Q: The target is the sporulation-related domain-containing protein from Psychroflexus, and the binder is a nanobody. What are the two starting sequences?

A: Both chains are numbered sequentially along the sequences shown, so nanobody positions do not follow an antibody scheme.
Target sequence: MKFKLLTIVLIGFNFCFSQHKIEGEKLKLTEDLLNLKAELVKSYQLKSTYRIQLFSGSLDAAQVTENNYMDSELDYKGFIHYEAPNYKFWVGNFKTRLEADRAYLEIREFFPNALVFRPGR
Starting nanobody: QVQLQESGGGLVQAGGSLRLSCAASGHTPSLKGMGWFRQAPGKEREFVGAIDLKDGSTSYADSVKDRFTISRDNAKNTVYLEMNNLKPEDTAVYYCAAGFLNNNIKLLEELIQYWGQGTQVTVSS

This is the structural model for those sequences.
């Protein structure tokens, strides 16, 4: 009786540990898949849209570009993006080349070296 | 597009004076700053001075401060560099440049939108 009960308890205990371990691994895998999905969606959005680059080079020059862009009062959102070894100033997030080209015509009046591109290929 | 054309370079004796001109043509109302860089043989191009086209504020490299003066003709979009008490060390190709100014009224070479062709200044001993 004692030996069979101990064996049943040890088997049940191992099964319970195995179930908790499997559930913990499934939860971690699910979290990892959700994080990967979020990164893939972000990466796809970057690759599937057009932006306008106003500068690429030193941080100081990128910051001067940003300050002059803010003074222009143009409606497109801009930010500094680091791609080693350069700091880049990017503007806009356009679904189509046509939308990007329309924005470019406005932007080039103040930023003649502006470039329309599609990040990430 | 904007074109910049320098003039007024040449040979001058040490202690002499020279006036450079830079005429801007094309879509000039969009210009924010104009100024001058110079490049001596075997050296990197260096900032000389700039003017803010909005308010006329100027800045100068330490090596030319108090000897060089930048001014402008508002009607013609022409910028001048008046160089006084010239030294042999001032010998260089002088480039007119247009672009954005930083908070110290300096043109950054990385941010130059337009360059002139350059004009030679030679200061003899």
């Amino acid at each position: 009786m004692k030996f069979k009960l101990l064996t049943i308890v040890l088997i049940g205990f191992n099964f319970c540990f195995s179930q908790h371990k499997i559930e913990g691994e499934k939860l971690k895998l699910t979290e990892d898949l959700l994080n990967l999905k979020a990164e893939l969606v972000k990466s796809y959005q970057l690759k599937s849209t057009y932006r306008i680059q106003l500068f690429s080079g030193s941080l100081d020059a990128a910051q001067v570009t940003e300050n002059n862009y803010m003074d222009s009062e143009l409606d497109y959102k801009g930010f500094i993006h680091y791609e080693a070894p350069n700091y880049k100033f990017w503007v806009g997030n356009f679904k189509t080349r046509l939308e990007a080209d329309r924005a470019y015509l406005e932007i080039r009046e103040f930023f003649p070296n502006a470039l329309v591109f599609r990040p990430g290929r | 597009q904007v074109q910049l054309q320098e003039s007024g370079g040449g040979l001058v004796q040490a202690g002499g004076s020279l006036r450079l001109s830079c005429a801007a043509s094309g879509h000039t109302p969009s210009l924010k700053g104009m100024g001058w860089f110079r490049q001596a043989p075997g050296k990197e191009r260096e900032f000389v001075g700039a003017i803010d086209l909005k308010d006329g504020s100027t800045s100068y490299a330490d090596s030319v401060k108090d000897r060089f003066t930048i001014s402008r003709d508002n009607a013609k979009n022409t910028v001048y560099l008046e160089m006084n008490n010239l030294k042999p060390e001032d010998t260089a190709v002088y480039y007119c440049a247009a672009g954005f100014l930083n908070n110290n009224i300096k043109l950054l070479e990385e941010l130059i939108q337009y360059w002139g062709q350059g004009t030679q200044v030679t200061v003899s001993s």

Q: Where does the nanobody sit, and how are designs compared?

A: It faces a helix running through the target's Asp60, Ala61, Val64, Asn68 and Asp71, beside Phe55 and Ser58, and a second patch at Glu109, Phe110, Phe111 and Pro112. The binder's CDR3 supplies the steady contacts: Phe100, Leu108 and Leu111 are greasy, Glu110 hydrogen-bonds to Ser58, and Gln113 and Tyr114 meet Pro112. Structures and outcomes alike are computed, not measured: each mutation's effect comes from comparing how a structure prediction model scores the interfaces.

Q: Take CDR3 first. What does p.Glu110Trp do?

A: It is predicted to be strongly deleterious, so the starting design stays the working design. Glu110 packs on the target's Phe55 and Ala61, and its side chain hydrogen-bonds to both the backbone and side chain of Ser58. With Trp, the model finds no placement it trusts. A likely reason is that bulky Trp lacks the carboxylate that serves Ser58.

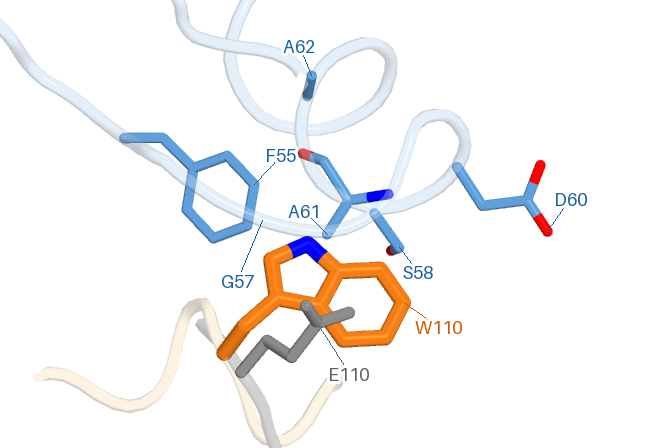
Close-up of p.Glu110Trp, laid onto the earlier design's pose, with the old side chain gray, the new one orange and target residues including Phe55, Ser58 and Ala61 blue. In every panel, a dashed line is a polar contact in that particular model; some don't hold up in repeat predictions, and the text doesn't count them.

Q: And p.Pro29Arg, in CDR1?

A: This mutation is predicted to be neutral, and it is not carried forward. Neither Pro29 nor Arg29 holds a steady contact with the target here, which fits the lack of effect.

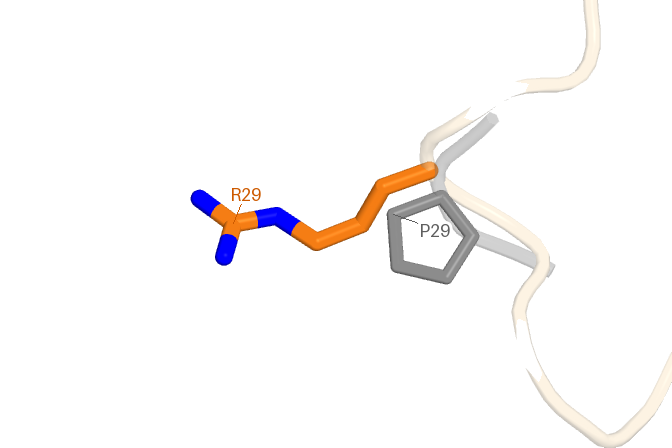
Close-up of p.Pro29Arg, where no target residue is close enough to be drawn.

Q: The next variant changes four positions: p.Lys32Phe + p.Phe100Pro + p.Leu108Tyr + p.Gln113Phe. How does it fare?

A: It is predicted to bind more tightly and becomes the working design. Lys32 touches nothing steadily, whereas Phe32 packs on the target's Asn68, Phe110 and Phe111. Pro100 keeps Asn68 but gives up Phe111; Tyr108 trades Val64 for Asp60 while keeping Ala61. Phe113 loses Gln113's hydrogen bond to the Phe110 backbone but packs on Phe111 and Pro112. Leu101 also gains a backbone hydrogen bond to Asn68. The added aromatic contact probably helps, though the four mutations cannot be separated.

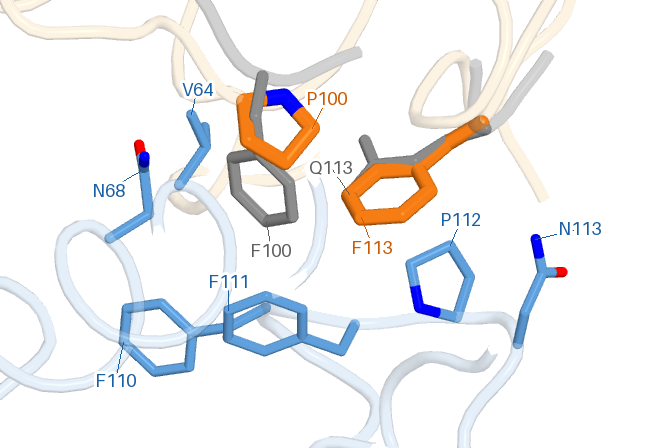
Close-up of p.Gln113Phe and p.Phe100Pro, with the target's Asn68, Phe110, Phe111 and Pro112 among the residues drawn.

Q: On that background, what about p.Ser30Met + p.Glu110Trp + p.Phe113Met?

A: The variant is predicted to bind far more weakly, and the working design stands. Before the change, Ser30 packs on Phe110, Glu110 holds Ser58, and Phe113 covers Phe111 and Pro112. Afterwards the model has no trustworthy placement to compare. Loss of Glu110's charge may contribute, since p.Glu110Trp also fails alone in the starting design, but the shares of the other two are unknown.

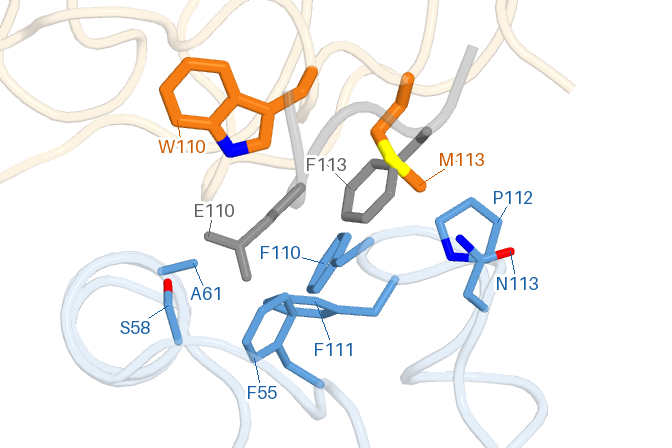
Close-up of p.Phe113Met and p.Glu110Trp, with the target's Phe55, Ser58, Phe111 and Pro112 among the residues drawn.

Q: Does p.Ser30Asn + p.Leu101Thr + p.Asn102His do something different?

A: Weaker binding is predicted, so none of the three is kept. Thr101 retains the backbone hydrogen bond to Asn68, and His102 swaps Val64 for packing on Asn67 and a hydrogen bond to Asp71. Yet Asn30 loses Phe110, and the binder's Phe32 loses all its target contacts while neighboring Leu31 picks up new ones. The lost aromatic packing may outweigh the polar gains; which mutation causes it is unclear.

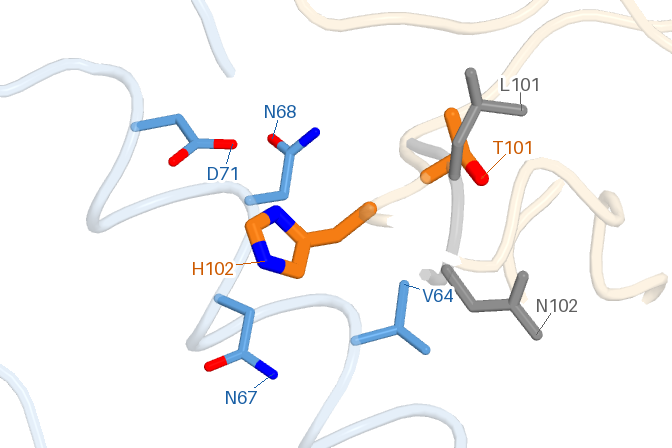
Close-up of p.Asn102His and p.Leu101Thr, with the target's Val64, Asn67, Asn68 and Asp71 drawn.

Q: Now a single change near the end of CDR3: p.Tyr114Ser?

A: It is predicted to be strongly deleterious; Tyr114 stays. Tyr114 packs on the target's Pro112, and Ser114 reaches nothing steadily. Phe32 and Phe113 also lose their packing on Phe111. Small, polar Ser probably cannot replace the broad aromatic surface.

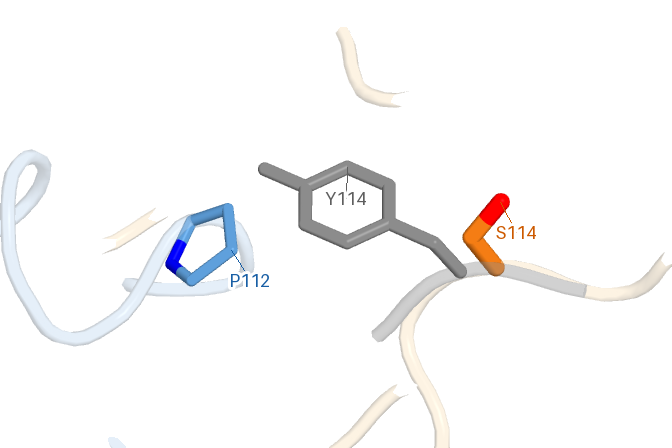
Close-up of p.Tyr114Ser, with the target's Pro112 drawn.

Q: What of p.Ser30Ala + p.Phe100Met, or rather Met at the Pro100 now in place, so p.Ser30Ala + p.Pro100Met + p.Phe113Leu?

A: That variant is predicted to bind more weakly and is set aside. Ala30 still packs on Phe110 and shares a backbone hydrogen bond with Glu109. Met100 actually touches more, adding Thr65 and Phe111 to Asn68. Leu113 keeps Pro112 but loses Phe111, so the missing aromatic ring is a plausible weakness, though not an isolated one.

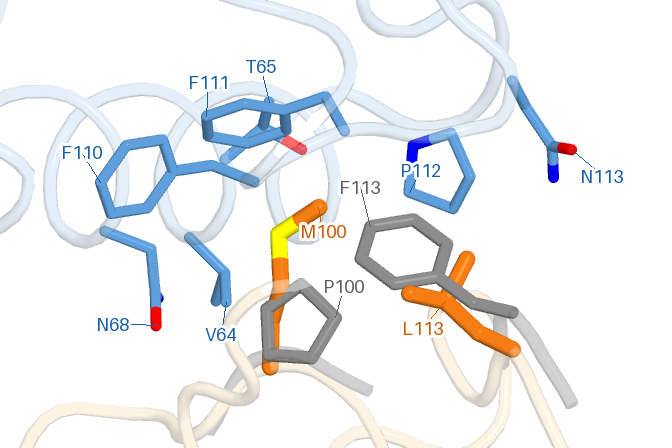
Close-up of p.Pro100Met and p.Phe113Leu, with the target's Thr65, Asn68, Phe111 and Pro112 among the residues drawn.

Q: Arg29 returns in p.Pro29Arg + p.Asn102Ser + p.Leu111Ala. What happens?

A: The combination is predicted to be beneficial, and all three mutations join the working design. This time Arg29 packs on Glu109 and Phe110 and forms a salt bridge with Glu109. Ser102 makes only marginal contact with Val64, and Ala111 keeps Phe55 but drops Ala61 and Val64. Ser30 gains Pro112, and Pro100 gains Val64. The opposite charges at Arg29 and Glu109 may help offset the trimmed packing, but no single mutation can claim the gain.

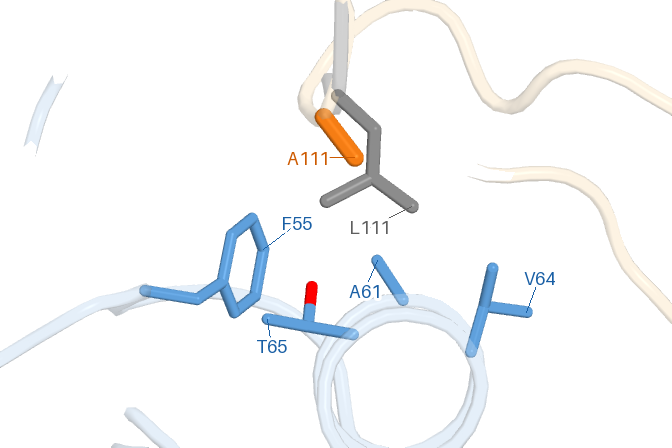
Close-up of p.Leu111Ala, with the target's Phe55, Ala61, Val64 and Thr65 drawn.

Q: What if the charge is reversed, in p.Arg29Glu + p.Pro100Ile + p.Ser102Arg?

A: Binding is predicted to be far weaker, and the working design is unchanged. Arg29's salt bridge and Pro100's packing on Val64 and Asn68 have no reliable counterparts in the variant's model. Glu29 would put a negative charge where Arg29 meets negative Glu109, a likely handicap, but the other two mutations may matter as well.

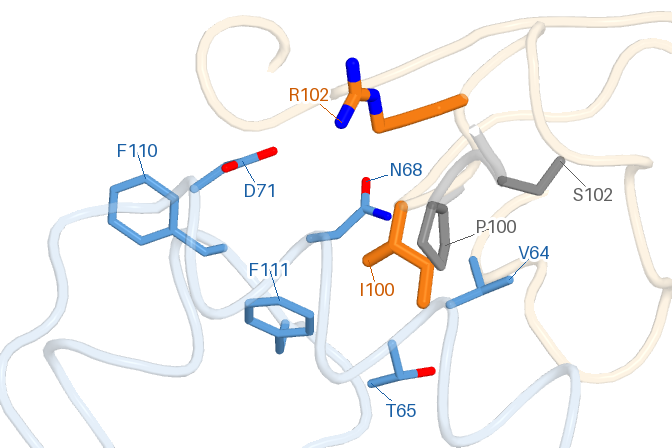
Close-up of p.Pro100Ile and p.Ser102Arg, laid onto the earlier design's pose, with the target's Val64, Asn68 and Asp71 among the residues drawn.

Q: Would a larger aromatic serve at 113, as in p.Phe113Trp?

A: The prediction is strongly deleterious, so Phe113 remains. Trp113 still packs on Phe111 and Pro112, but Arg29 loses Phe110 and Ser30 loses Pro112. The extra bulk may disturb these neighbors, although the contacts do not fully explain so large a drop.

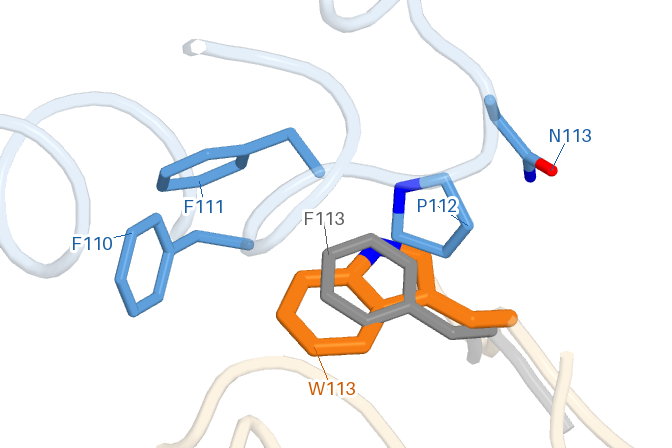
Close-up of p.Phe113Trp, with the target's Phe110, Phe111, Pro112 and Asn113 drawn.

Q: And p.Ser30His + p.Phe32Ala + p.Ala111Asp + p.Phe113Met?

A: This variant is predicted to bind far more weakly and is not adopted. In the working design Phe32 covers Asn68, Phe110 and Phe111, Phe113 covers Phe111 and Pro112, and Ala111 rests on Phe55. No dependable arrangement replaces them. Removing two aromatic side chains is a reasonable suspect, with the individual effects unresolved.

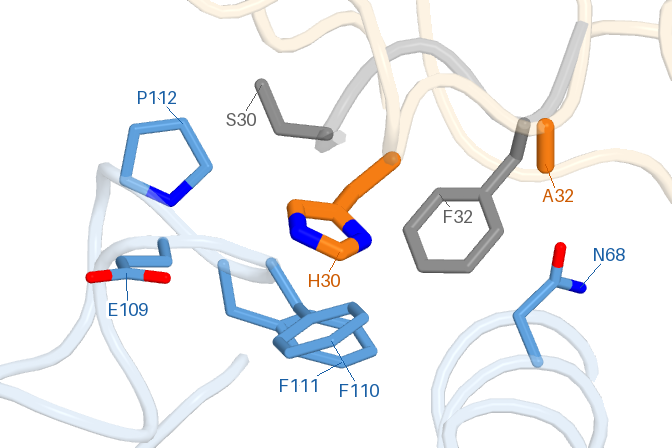
Close-up of p.Ser30His and p.Phe32Ala, laid onto the earlier design's pose, with the target's Asn68, Glu109, Phe110, Phe111 and Pro112 drawn.

Q: How about p.Ser30Lys + p.Pro100Leu + p.Phe113His?

A: It too is predicted to be strongly deleterious, leaving the working design in place. Ser30 packs on Phe110 and Pro112, Pro100 on Val64 and Asn68, and Phe113 on Phe111 and Pro112; the model cannot place the variant convincingly. His is more polar than Phe, which may suit this greasy patch poorly, but the combination hides each contribution.

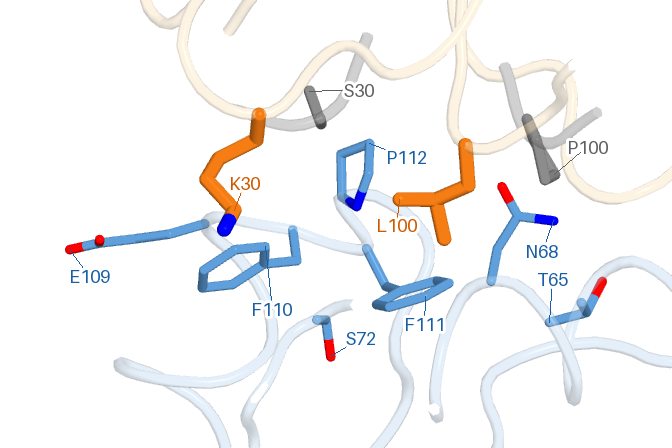
Close-up of p.Ser30Lys and p.Pro100Leu, laid onto the earlier design's pose, with the target's Asn68, Glu109, Phe110 and Pro112 among the residues drawn.

Q: Does p.Ser30Ala + p.Phe32Ile + p.Pro100Tyr keep enough greasy surface?

A: Apparently not: much weaker binding is predicted, and nothing is carried forward. Ile32 is hydrophobic but lacks the ring that Phe32 lays against Asn68, Phe110 and Phe111, which may hurt. With no confident model of the variant, the contacts cannot say whether Tyr100 or Ala30 adds to the loss.

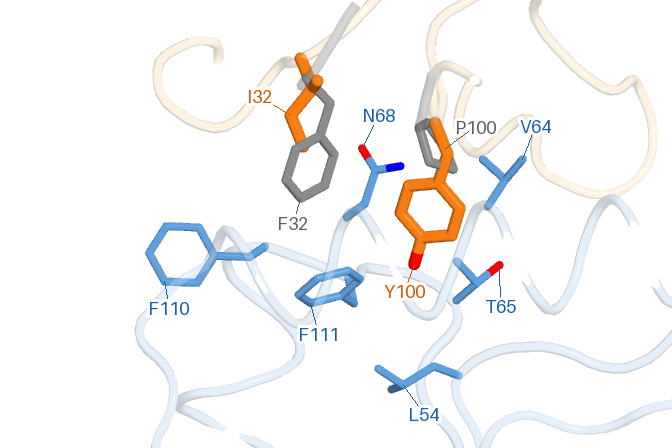
Close-up of p.Pro100Tyr and p.Phe32Ile, with the target's Val64, Asn68, Phe110 and Phe111 among the residues drawn.

Q: Asp71 is negative and nearby. What does p.Ser102Lys do?

A: It is predicted to bind more weakly, so Ser102 stays. Lys102 does form a salt bridge with Asp71 and packs on Asn67 and Asp71, while Tyr108 gains Ala61. Those are gains on paper, and the contacts do not explain the poorer result.

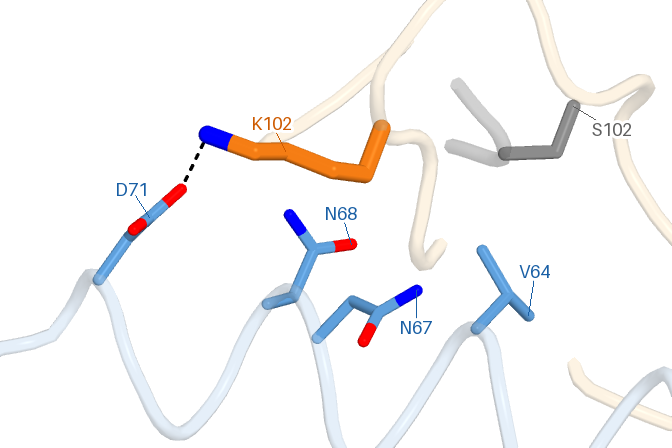
Close-up of p.Ser102Lys, with the target's Val64, Asn67, Asn68 and Asp71 drawn.

Q: Next is p.Ser30Met + p.Pro100Asp + p.Tyr114Ala.

A: Much weaker binding is predicted, and the working design holds. Tyr114's packing on Pro112 is at stake again, and small Ala probably cannot supply it, in line with the failure of p.Tyr114Ser. Met30 and Asp100 cannot be judged separately, as the variant has no well-defined pose.

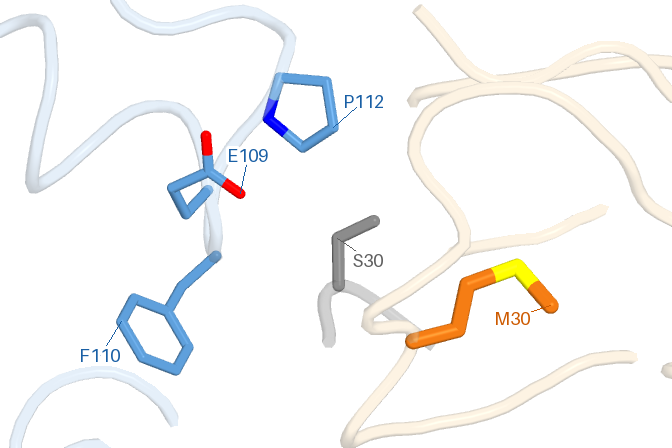
Close-up of p.Ser30Met, with the target's Glu109, Phe110 and Pro112 drawn.

Q: Then a subtle one, p.Leu101Val?

A: This mutation is predicted to be beneficial and enters the working design. Val101 keeps the backbone hydrogen bond to Asn68, and neighboring Ser102 now packs on Val64. The smaller side chain may let the loop settle closer, though the contact change is modest.

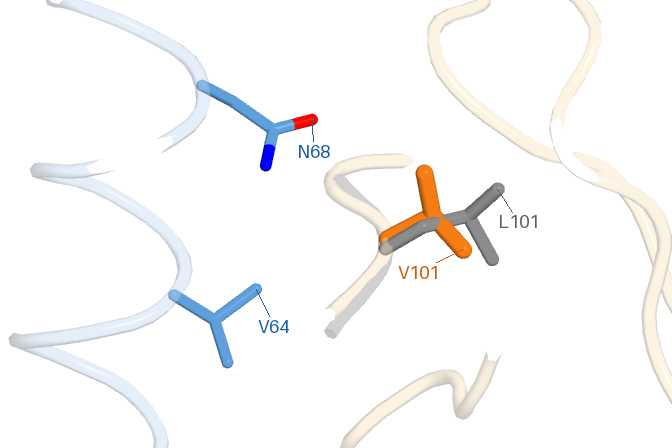
Close-up of p.Leu101Val, with the target's Val64 and Asn68 drawn.

Q: And p.Ser30Asp?

A: It is predicted to be neutral, and Ser30 is retained. Asp30 keeps Phe110 but loses Pro112 and the backbone hydrogen bond with Glu109, and it brings a like charge close to Glu109. Those changes look unfavorable, so the contacts do not explain why the prediction barely moves.

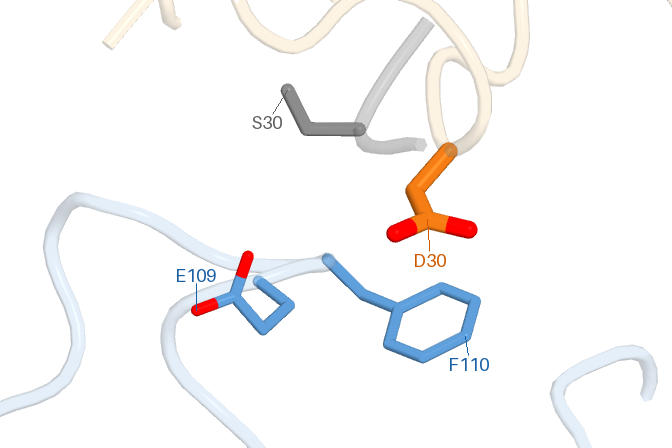
Close-up of p.Ser30Asp, with the old binder laid onto the new pose and the target's Glu109 and Phe110 drawn.

Q: What about p.Val101Ala + p.Tyr108Lys + p.Glu110Arg + p.Tyr114Lys?

A: The variant is predicted to bind far more weakly and is rejected. Tyr108 packs on Asp60, Ala61 and Val64, Glu110 holds Ser58, and Tyr114 covers Pro112; none of this survives in a confident model. Reversing Glu110's charge and removing two aromatic rings plausibly contribute, in unknown proportions.

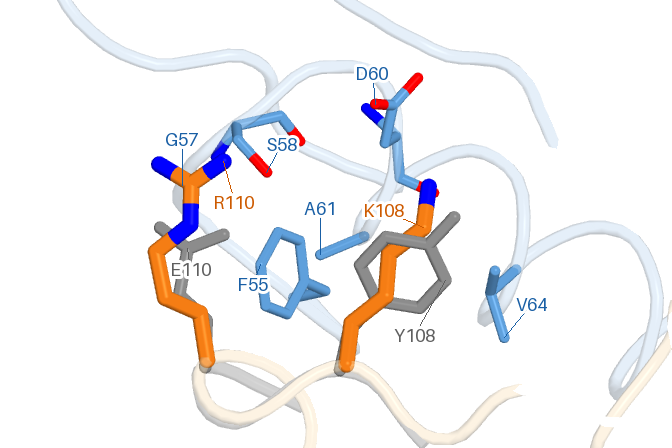
Close-up of p.Glu110Arg and p.Tyr108Lys, laid onto the earlier design's pose, with the target's Phe55, Ser58, Asp60, Ala61 and Val64 among the residues drawn.

Q: Which design is the overall best?

A: The working design after p.Leu101Val, which is predicted to bind far more tightly than the start. It carries p.Pro29Arg + p.Lys32Phe + p.Phe100Pro + p.Leu101Val + p.Asn102Ser + p.Leu108Tyr + p.Leu111Ala + p.Gln113Phe.
Final nanobody: QVQLQESGGGLVQAGGSLRLSCAASGHTRSLFGMGWFRQAPGKEREFVGAIDLKDGSTSYADSVKDRFTISRDNAKNTVYLEMNNLKPEDTAVYYCAAGPVSNNIKLYEEAIFYWGQGTQVTVSS

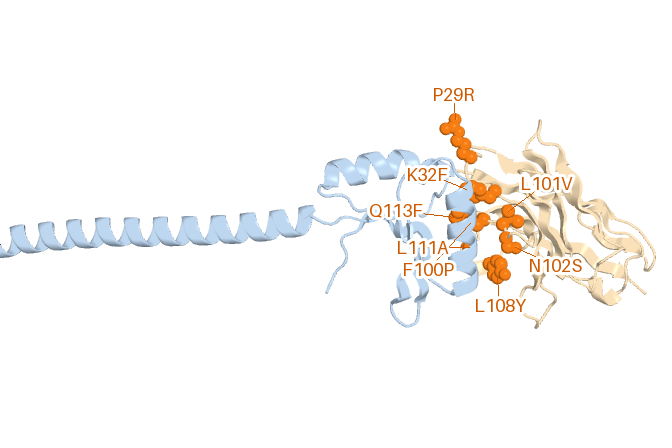
The whole final complex, with the target pale blue, the binder pale orange and the side chains that differ from the start shown as orange spheres.

Q: What, then, does this target want from a binder?

A: The predictions favor aromatic side chains against the Phe110, Phe111 and Pro112 patch. Tyr114 has the clearest support, since Ser alone is costly and Ala and Lys appear only in failing combinations. Phe113 looks closely fitted: Trp alone is much worse, and Leu, Met and His occur only in weaker variants. Phe32 belongs here too, although its replacements, Ala and Ile, are never tested alone.

Beside Ser58, they favor an acidic, hydrogen-bonding Glu110; Trp fails alone, and Arg fails in company. Along the helix, Tyr108 and compact Pro100, Val101, Ser102 and Ala111 make up the best design. Only Val101's advantage over Leu is isolated. At 102, Lys is worse alone despite its salt bridge with Asp71, so an added charge pair is no guarantee. The alternatives tried at 100 all sit in weaker combinations, which makes Pro a cautious preference.

Near Glu109, Arg29 offers a fitting positive charge, but its benefit appears only alongside other mutations, and Glu there is best avoided. Position 30 is less settled: Asp is neutral alone, and the other replacements are never isolated. Lys54, unchanged from the start, forms a salt bridge with Asp71 in the final model and is a sensible residue to keep.